Interviewer: A loop tyrosine stands out at this site, with several nanobody side chains gathered around it. It belongs to our target, a bacterial DUF5659 domain-containing protein.

The target sequence is: MSNKKYAYNYDIEECNQLFKRGVFPIGCGKHNKTGNVFLVFCVSSRYLKVLNDIRFINSQGAENNRTPR

The starting nanobody, numbered sequentially along its chain, is: QVQLQESGGGLVQPGGSLRLSCAASGDISNVAEYGWYRQAPGHQRELVAVKFSNGATGYTESVKGRFTISRDNARKMVYLQMNSLKPEDTAVYYCNARAYKLTSGGVRKYDYWGQGTQVTVSS

A model of the two together, with the target as the first chain:
């Protein structure tokens, strides 16, 4: 039985926008061949709603004024 | 490059069912997420369901227990089974794929969208 409840997100800028909206990871890691950092999130209704809001804003070409440093 | 084409929309009575299909073509090896979104007239496009490459799924609250996202990787198909349809489910439904190209020099992200298929739930 597979009951996976988490997602890996390699988009660090998107992750920072999630943080600003109160959505936080449960872990992080690096891809073992490339070294790219990913963050681990529980796949919840809140994660999906906030993620959709962020991606909608970005798809309209509007600059995200919460660009992380 | 990934191309997506939706099908399976139509007119259905409340309480009915529809199965949407999304055919993917091109190189899908880097696709990390498949999603179904919907947009009703006068509303912002909203995420309905997502399936991650690790098998995890998620649903917006209003469709939980009624909609099921599934994938046939061998046929490059993504499906949305929609049961117990309500008038509020009326929208254009879009298939989406999010891919990451991972290199030691960084991550490139790509979003691909289909053209949409109309679902109308009316008596």
């Amino acid at each position: 039985m597979s009951n996976k409840k988490y997602a890996y997100n390699y988009d660090i800028e998107e992750c920072n926008q999630l943080f600003k909206r109160g959505v936080f990871p449960i872990g992080c890691g690096k891809h073992n061949k490339t070294g790219n950092v990913f963050l681990v999130f529980c796949v919840s209704s809140r994660y999906l709603k906030v993620l959709n809001d962020i991606r909608f804003i970005n798809s309209q070409g509007a600059e995200n004024n919460r660009t992380p440093r | 490059q990934v191309q997506l084409q939706e099908s399976g929309g139509g007119l259905v009575q409340p309480g009915g069912s529809l199965r949407l299909s999304c055919a993917a073509s091109g190189d899908i090896s880097n696709v990390a997420e498949y999603g179904w979104y919907r947009q009703a007239p006068g509303h912002q496009r909203e995420l309905v369901a997502v399936k991650f490459s690790n098998g995890a799924t998620g649903y917006t609250e209003s469709v939980k227990g009624r909609f099921t996202i599934s994938r046939d990787n061998a046929r490059k198909m993504v499906y949305l089974q929609m049961n117990s349809l309500k008038p509020e489910d009326t929208a254009v439904y879009y298939c989406n794929a999010r891919a990451y190209k991972l290199t030691s020099g960084g991550v490139r992200k790509y979003d691909y969208w289909g053209q949409g298929t109309q679902v109308t739930v009316s008596s």

How do the two meet?

Designer: That tyrosine is the target's Y10, and CDR3 covers it. CDR2 lies along the target's Y6 and A7, while the framework meets the helix bearing L48 and N52. Every structure and binding effect here is computed, not measured.

Interviewer: The binder's Y100 rests against the target's Y10. What does Y100S do?

Designer: It is predicted to weaken binding. Serine only grazes the target's N36, the pose shifts, and the binder's L102 loses much of its packing. The ring probably helps seat CDR3.

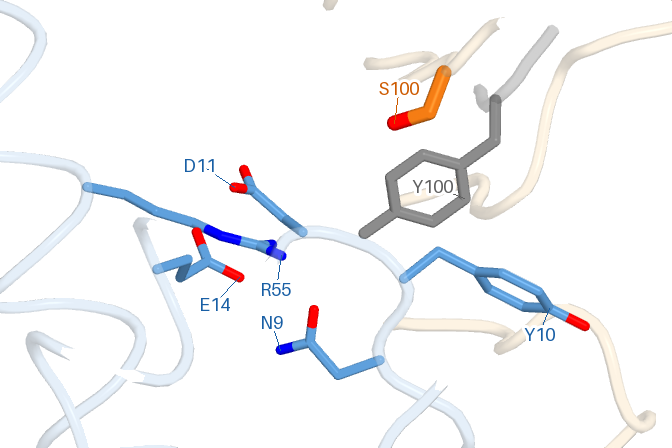
Y100S near the target's Y10 and D11, with the old side chain gray, the new one orange and target residues blue. In every panel, a dashed line is a polar contact in that particular model; the discussion ignores those that don't recur across predictions.

Interviewer: In CDR3, T103 makes a backbone hydrogen bond to the target's N36. What about T103Y?

Designer: Predicted binding is essentially unchanged, so the starting design remains the running best. The bond survives, presumably because it needs no particular side chain.

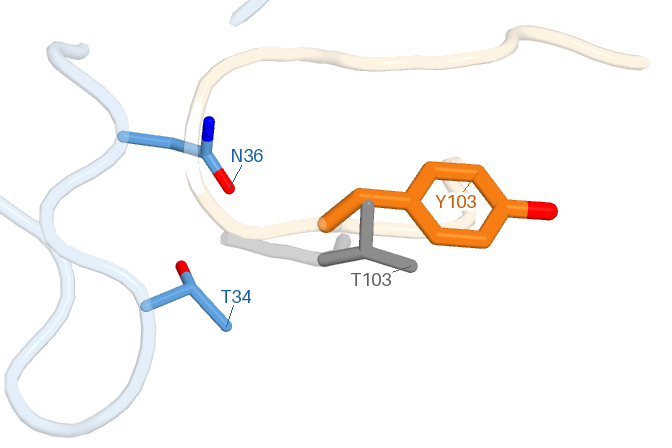
T103Y beside the target's T34 and N36.

Interviewer: In CDR2, G58 brushes the target's V43 and L48, and Y59 brushes S45 and L48. How does G58W+Y59A fare?

Designer: It gives a large predicted loss, and no reliable pose emerges. Tryptophan may not fit where glycine sat, but either replacement could be responsible.

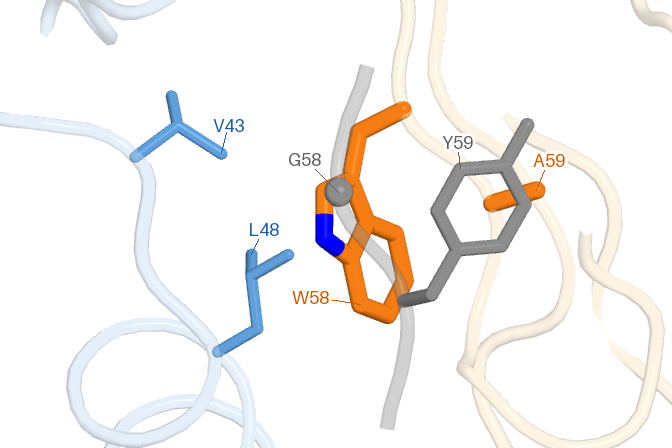
G58W+Y59A near the target's V43 and L48.

Interviewer: L102 in CDR3 nestles among the target's Y10, H31, T34 and N36. And L102E?

Designer: That is predicted to impair binding severely. Glutamate keeps only faint contact with T34 and N36, and the binder's T103 loses its hydrogen bond. A charge seems poorly suited to covering this patch.

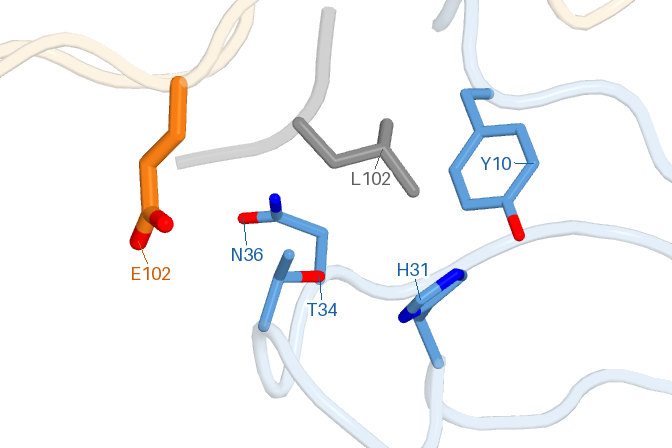
L102E among the target's Y10, H31, T34 and N36.

Interviewer: Y59G+R98K changes the lightly touching Y59 along with CDR3's R98, which forms salt bridges with the target's D11 and E14 but lies near its positive R55. What follows?

Designer: A predicted loss. Lysine drops the salt bridges yet keeps a positive charge beside R55, and the pose moves, breaking hydrogen bonds to the target's S45. That looks a poor trade, though Y59G may contribute.

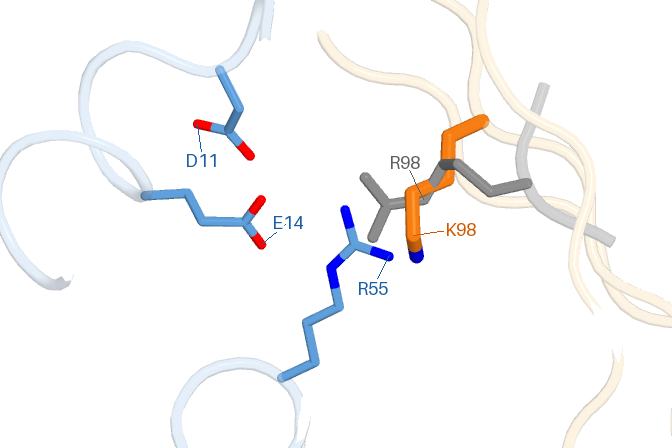
R98K near the target's D11, E14 and R55.

Interviewer: K101, also in CDR3, has no lasting contact with the target. Does K101R matter?

Designer: Predicted binding stays about level. Arginine finds no steady partner either, and the replacement is not kept.

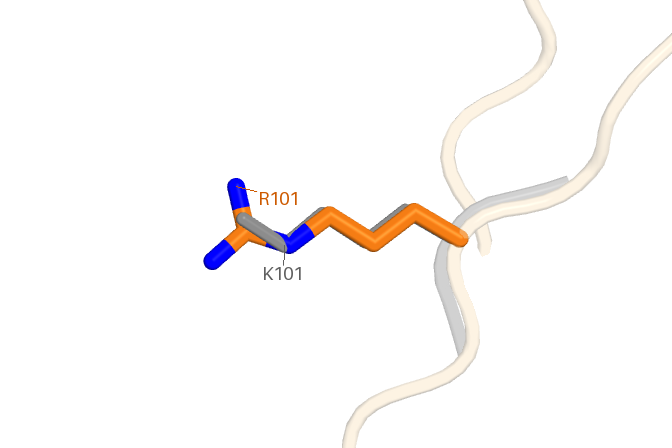
K101R, with no target residue close enough to be drawn.

Interviewer: N54 in CDR2 hydrogen-bonds to the backbone of the target's Y6. What happens with N54D?

Designer: Binding is predicted to weaken. The bond disappears, and aspartate merely skims the target's Y6 and Y8. Asparagine can donate a hydrogen bond and aspartate cannot, which may be the reason.

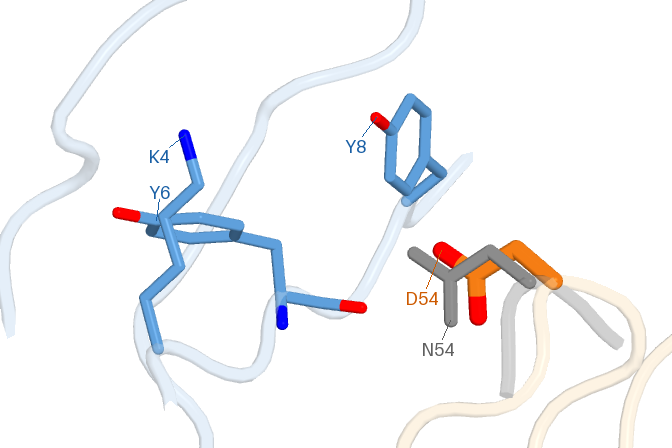
N54D near the target's K4, Y6 and Y8.

Interviewer: F52 in CDR2 lies against the target's A7 and V43, and L102 occupies the patch beside Y10. What about F52K+L102M?

Designer: The predicted loss is large, and the model finds no convincing pose. Lysine on a nonpolar surface is a plausible cause, but methionine's share cannot be separated.

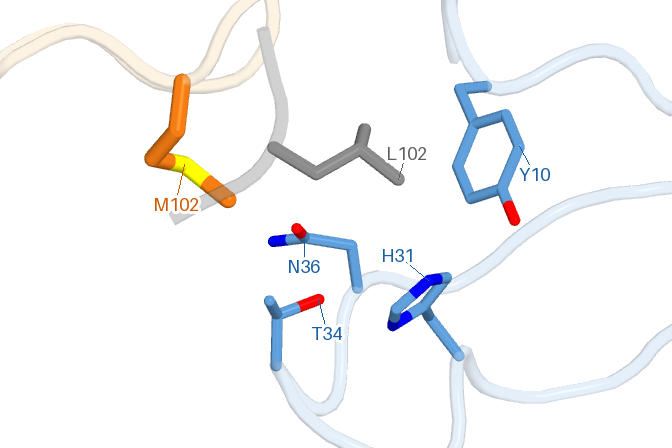
L102M near the target's Y10, H31, T34 and N36, with the variant laid onto the earlier pose.

Interviewer: CDR1's E33 forms a salt bridge with the target's R55, and CDR2's T57 just reaches its V43. How does E33I+T57A do?

Designer: It is predicted to weaken binding greatly, leaving the pose uncertain. Isoleucine cannot pair with R55's charge, which may matter, although T57A comes with it.

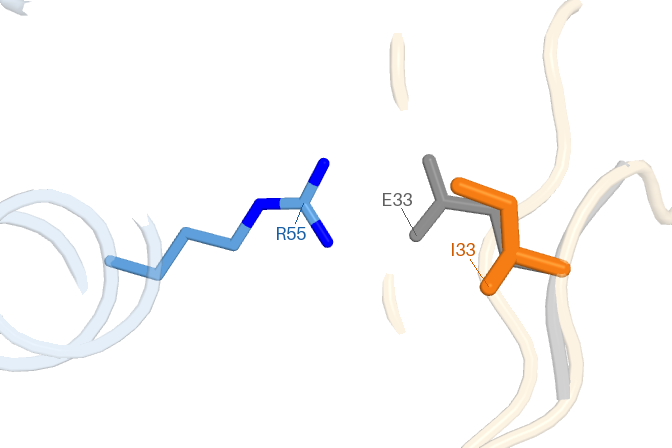
E33I near the target's R55, with the variant laid onto the earlier pose.

Interviewer: Back to the binder's R98, between the target's acidic D11 and E14 and its basic R55. What does R98W do?

Designer: It is predicted to strengthen binding and becomes the running best. Tryptophan gives up the salt bridges and lies against R55, while the binder's K109 picks up E14. An aromatic face probably suits that arginine better than another positive charge does, though K109 now sits near it too.

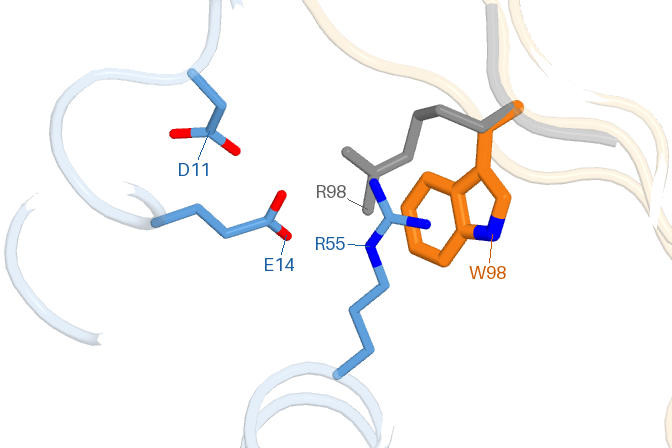
R98W near the target's D11, E14 and R55.

Interviewer: On that background, N54S+V107E changes the residue bonded to the target's Y6 and a CDR3 valine touching its Y10 and N36. The result?

Designer: A predicted gain, and both replacements join the running best. Serine keeps the Y6 bond and adds contact with the target's Y8, while glutamate still leans on Y10. The pose shifts, bringing the binder's F52 onto the target's Y47 and L48 as some framework contacts fall away. This variant alone cannot apportion the credit.

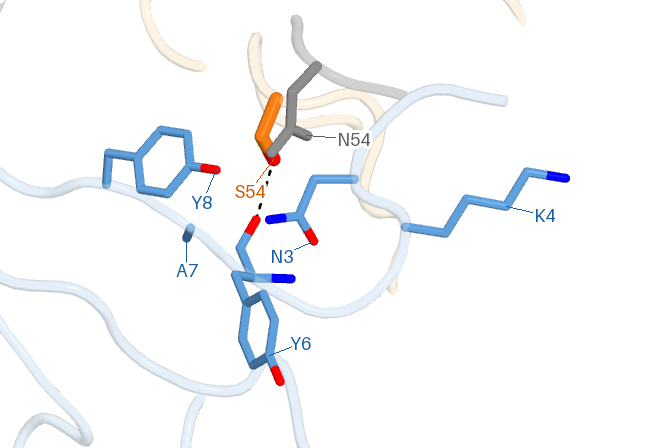
N54S near the target's Y6, A7 and Y8.

Interviewer: Now the binder's S54 engages the target's Y6 and Y8, and G58 grazes its L48. What about S54T+G58V?

Designer: The pair is predicted to impair binding sharply, with no dependable pose. Both add branched bulk, so crowding is possible, but neither is isolated.

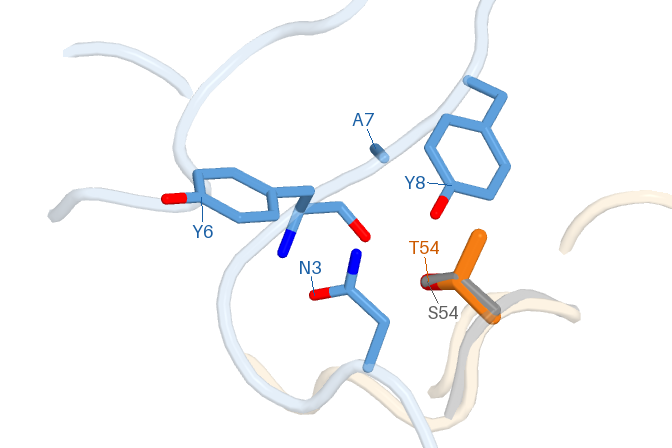
S54T near the target's Y6, A7 and Y8, with the variant laid onto the earlier pose.

Interviewer: The binder's K109 has a backbone hydrogen bond to the target's D11 and a salt bridge to E14, close to R55. And K109R?

Designer: That brings a large predicted loss, even though arginine bridges both D11 and E14. The binder's Y100 loses a hydrogen bond to the target's Y10 backbone, and its Y37 loses one to N52. The bigger side chain may disturb its neighbours.

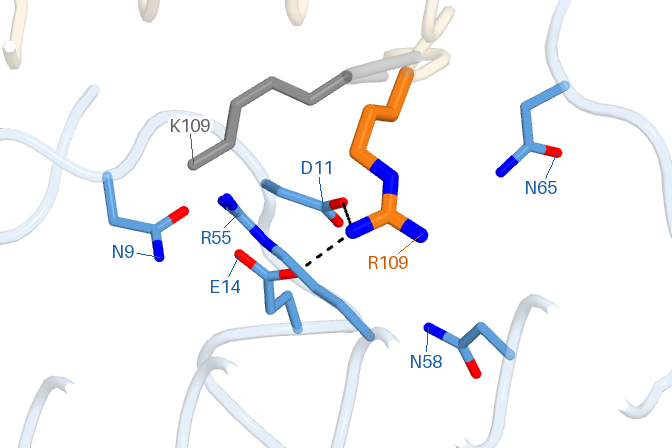
K109R near the target's D11, E14 and R55.

Interviewer: S54N restores asparagine against the target's Y6 and Y8 while keeping the binder's E107. What happens?

Designer: Binding is predicted to weaken markedly. Asparagine makes the same kinds of contact, but the pose shifts and the binder's F52 leaves the target's Y47. So serine matters in this background, perhaps because its small size lets CDR2 settle.

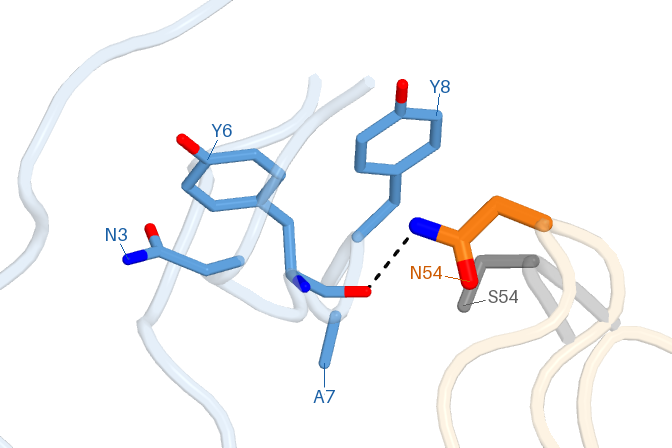
S54N near the target's Y6, A7 and Y8.

Interviewer: In the running best, Y100 both lies against the target's Y10 and hydrogen-bonds to its backbone. What does Y100F do?

Designer: It is predicted to impair binding heavily. Phenylalanine still contacts the target's Y10, and D11 as well, but the bond is gone and the pose moves. Taken with Y100S, this suggests the position needs both the ring and the hydroxyl at its tip.

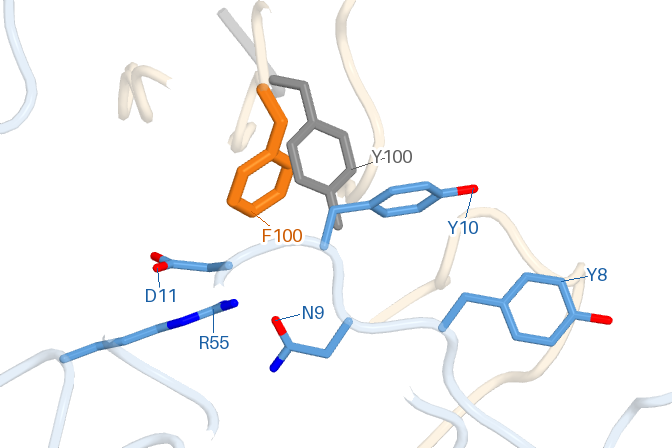
Y100F near the target's Y10 and D11.

Interviewer: The binder's G55, in CDR2, makes only glancing contact with the target's K4. How about G55A?

Designer: The model shows a large predicted loss. Alanine has no steady contact, and distant links break, including the binder's R108 salt bridge to the target's D11. Local contacts don't explain this, though the loop may need a backbone shape that favors glycine.

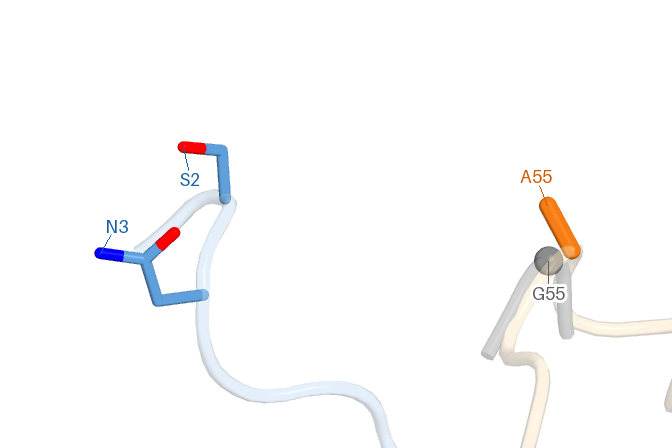
G55A near the target's S2 and N3.

Interviewer: Which design comes out best overall?

Designer: The one carrying N54S+R98W+V107E. It is predicted to improve binding over the start, and its modelled interface is confident.

Its sequence is: QVQLQESGGGLVQPGGSLRLSCAASGDISNVAEYGWYRQAPGHQRELVAVKFSSGATGYTESVKGRFTISRDNARKMVYLQMNSLKPEDTAVYYCNAWAYKLTSGGERKYDYWGQGTQVTVSS

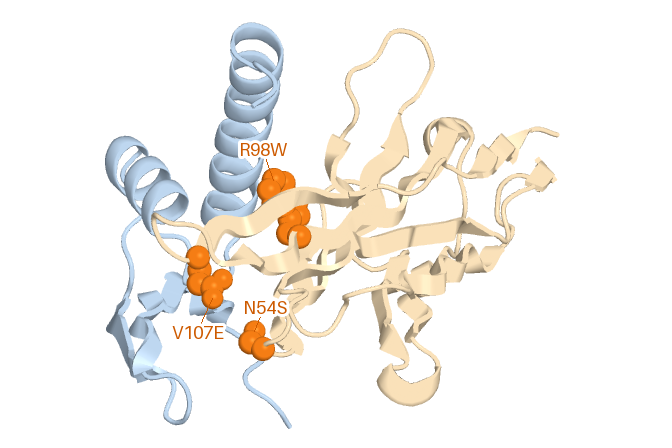
The final complex, with the target pale blue, the binder pale orange and side chains that differ from the start as orange spheres.

Interviewer: What does this target want from a binder?

Designer: The predictions favor tyrosine at binder position 100 against the target's Y10, and tryptophan at 98 against its R55, which also pairs with the binder's E33. At 54 they favor a small hydrogen-bonding serine beside the target's Y6 and Y8, with glycine next door at 55.

The binder's F52 covers the target's nonpolar A7, V43, Y47 and L48, while its R108 and K109 meet the acidic D11, E13 and E14. Framework residues Y37, Q44 and K64 add support. The contributions of E33, F52 and E107 are never isolated, and positions 101 and 103 tolerate the replacements tried.

The predictions argue against aspartate at 54, alanine at 55, serine or phenylalanine at 100, glutamate at 102 in the starting pose, and arginine at 109. Bulk at 58 is suspect, but only from paired replacements. Above all, they favor preserving the fit of the loops over simply adding salt bridges.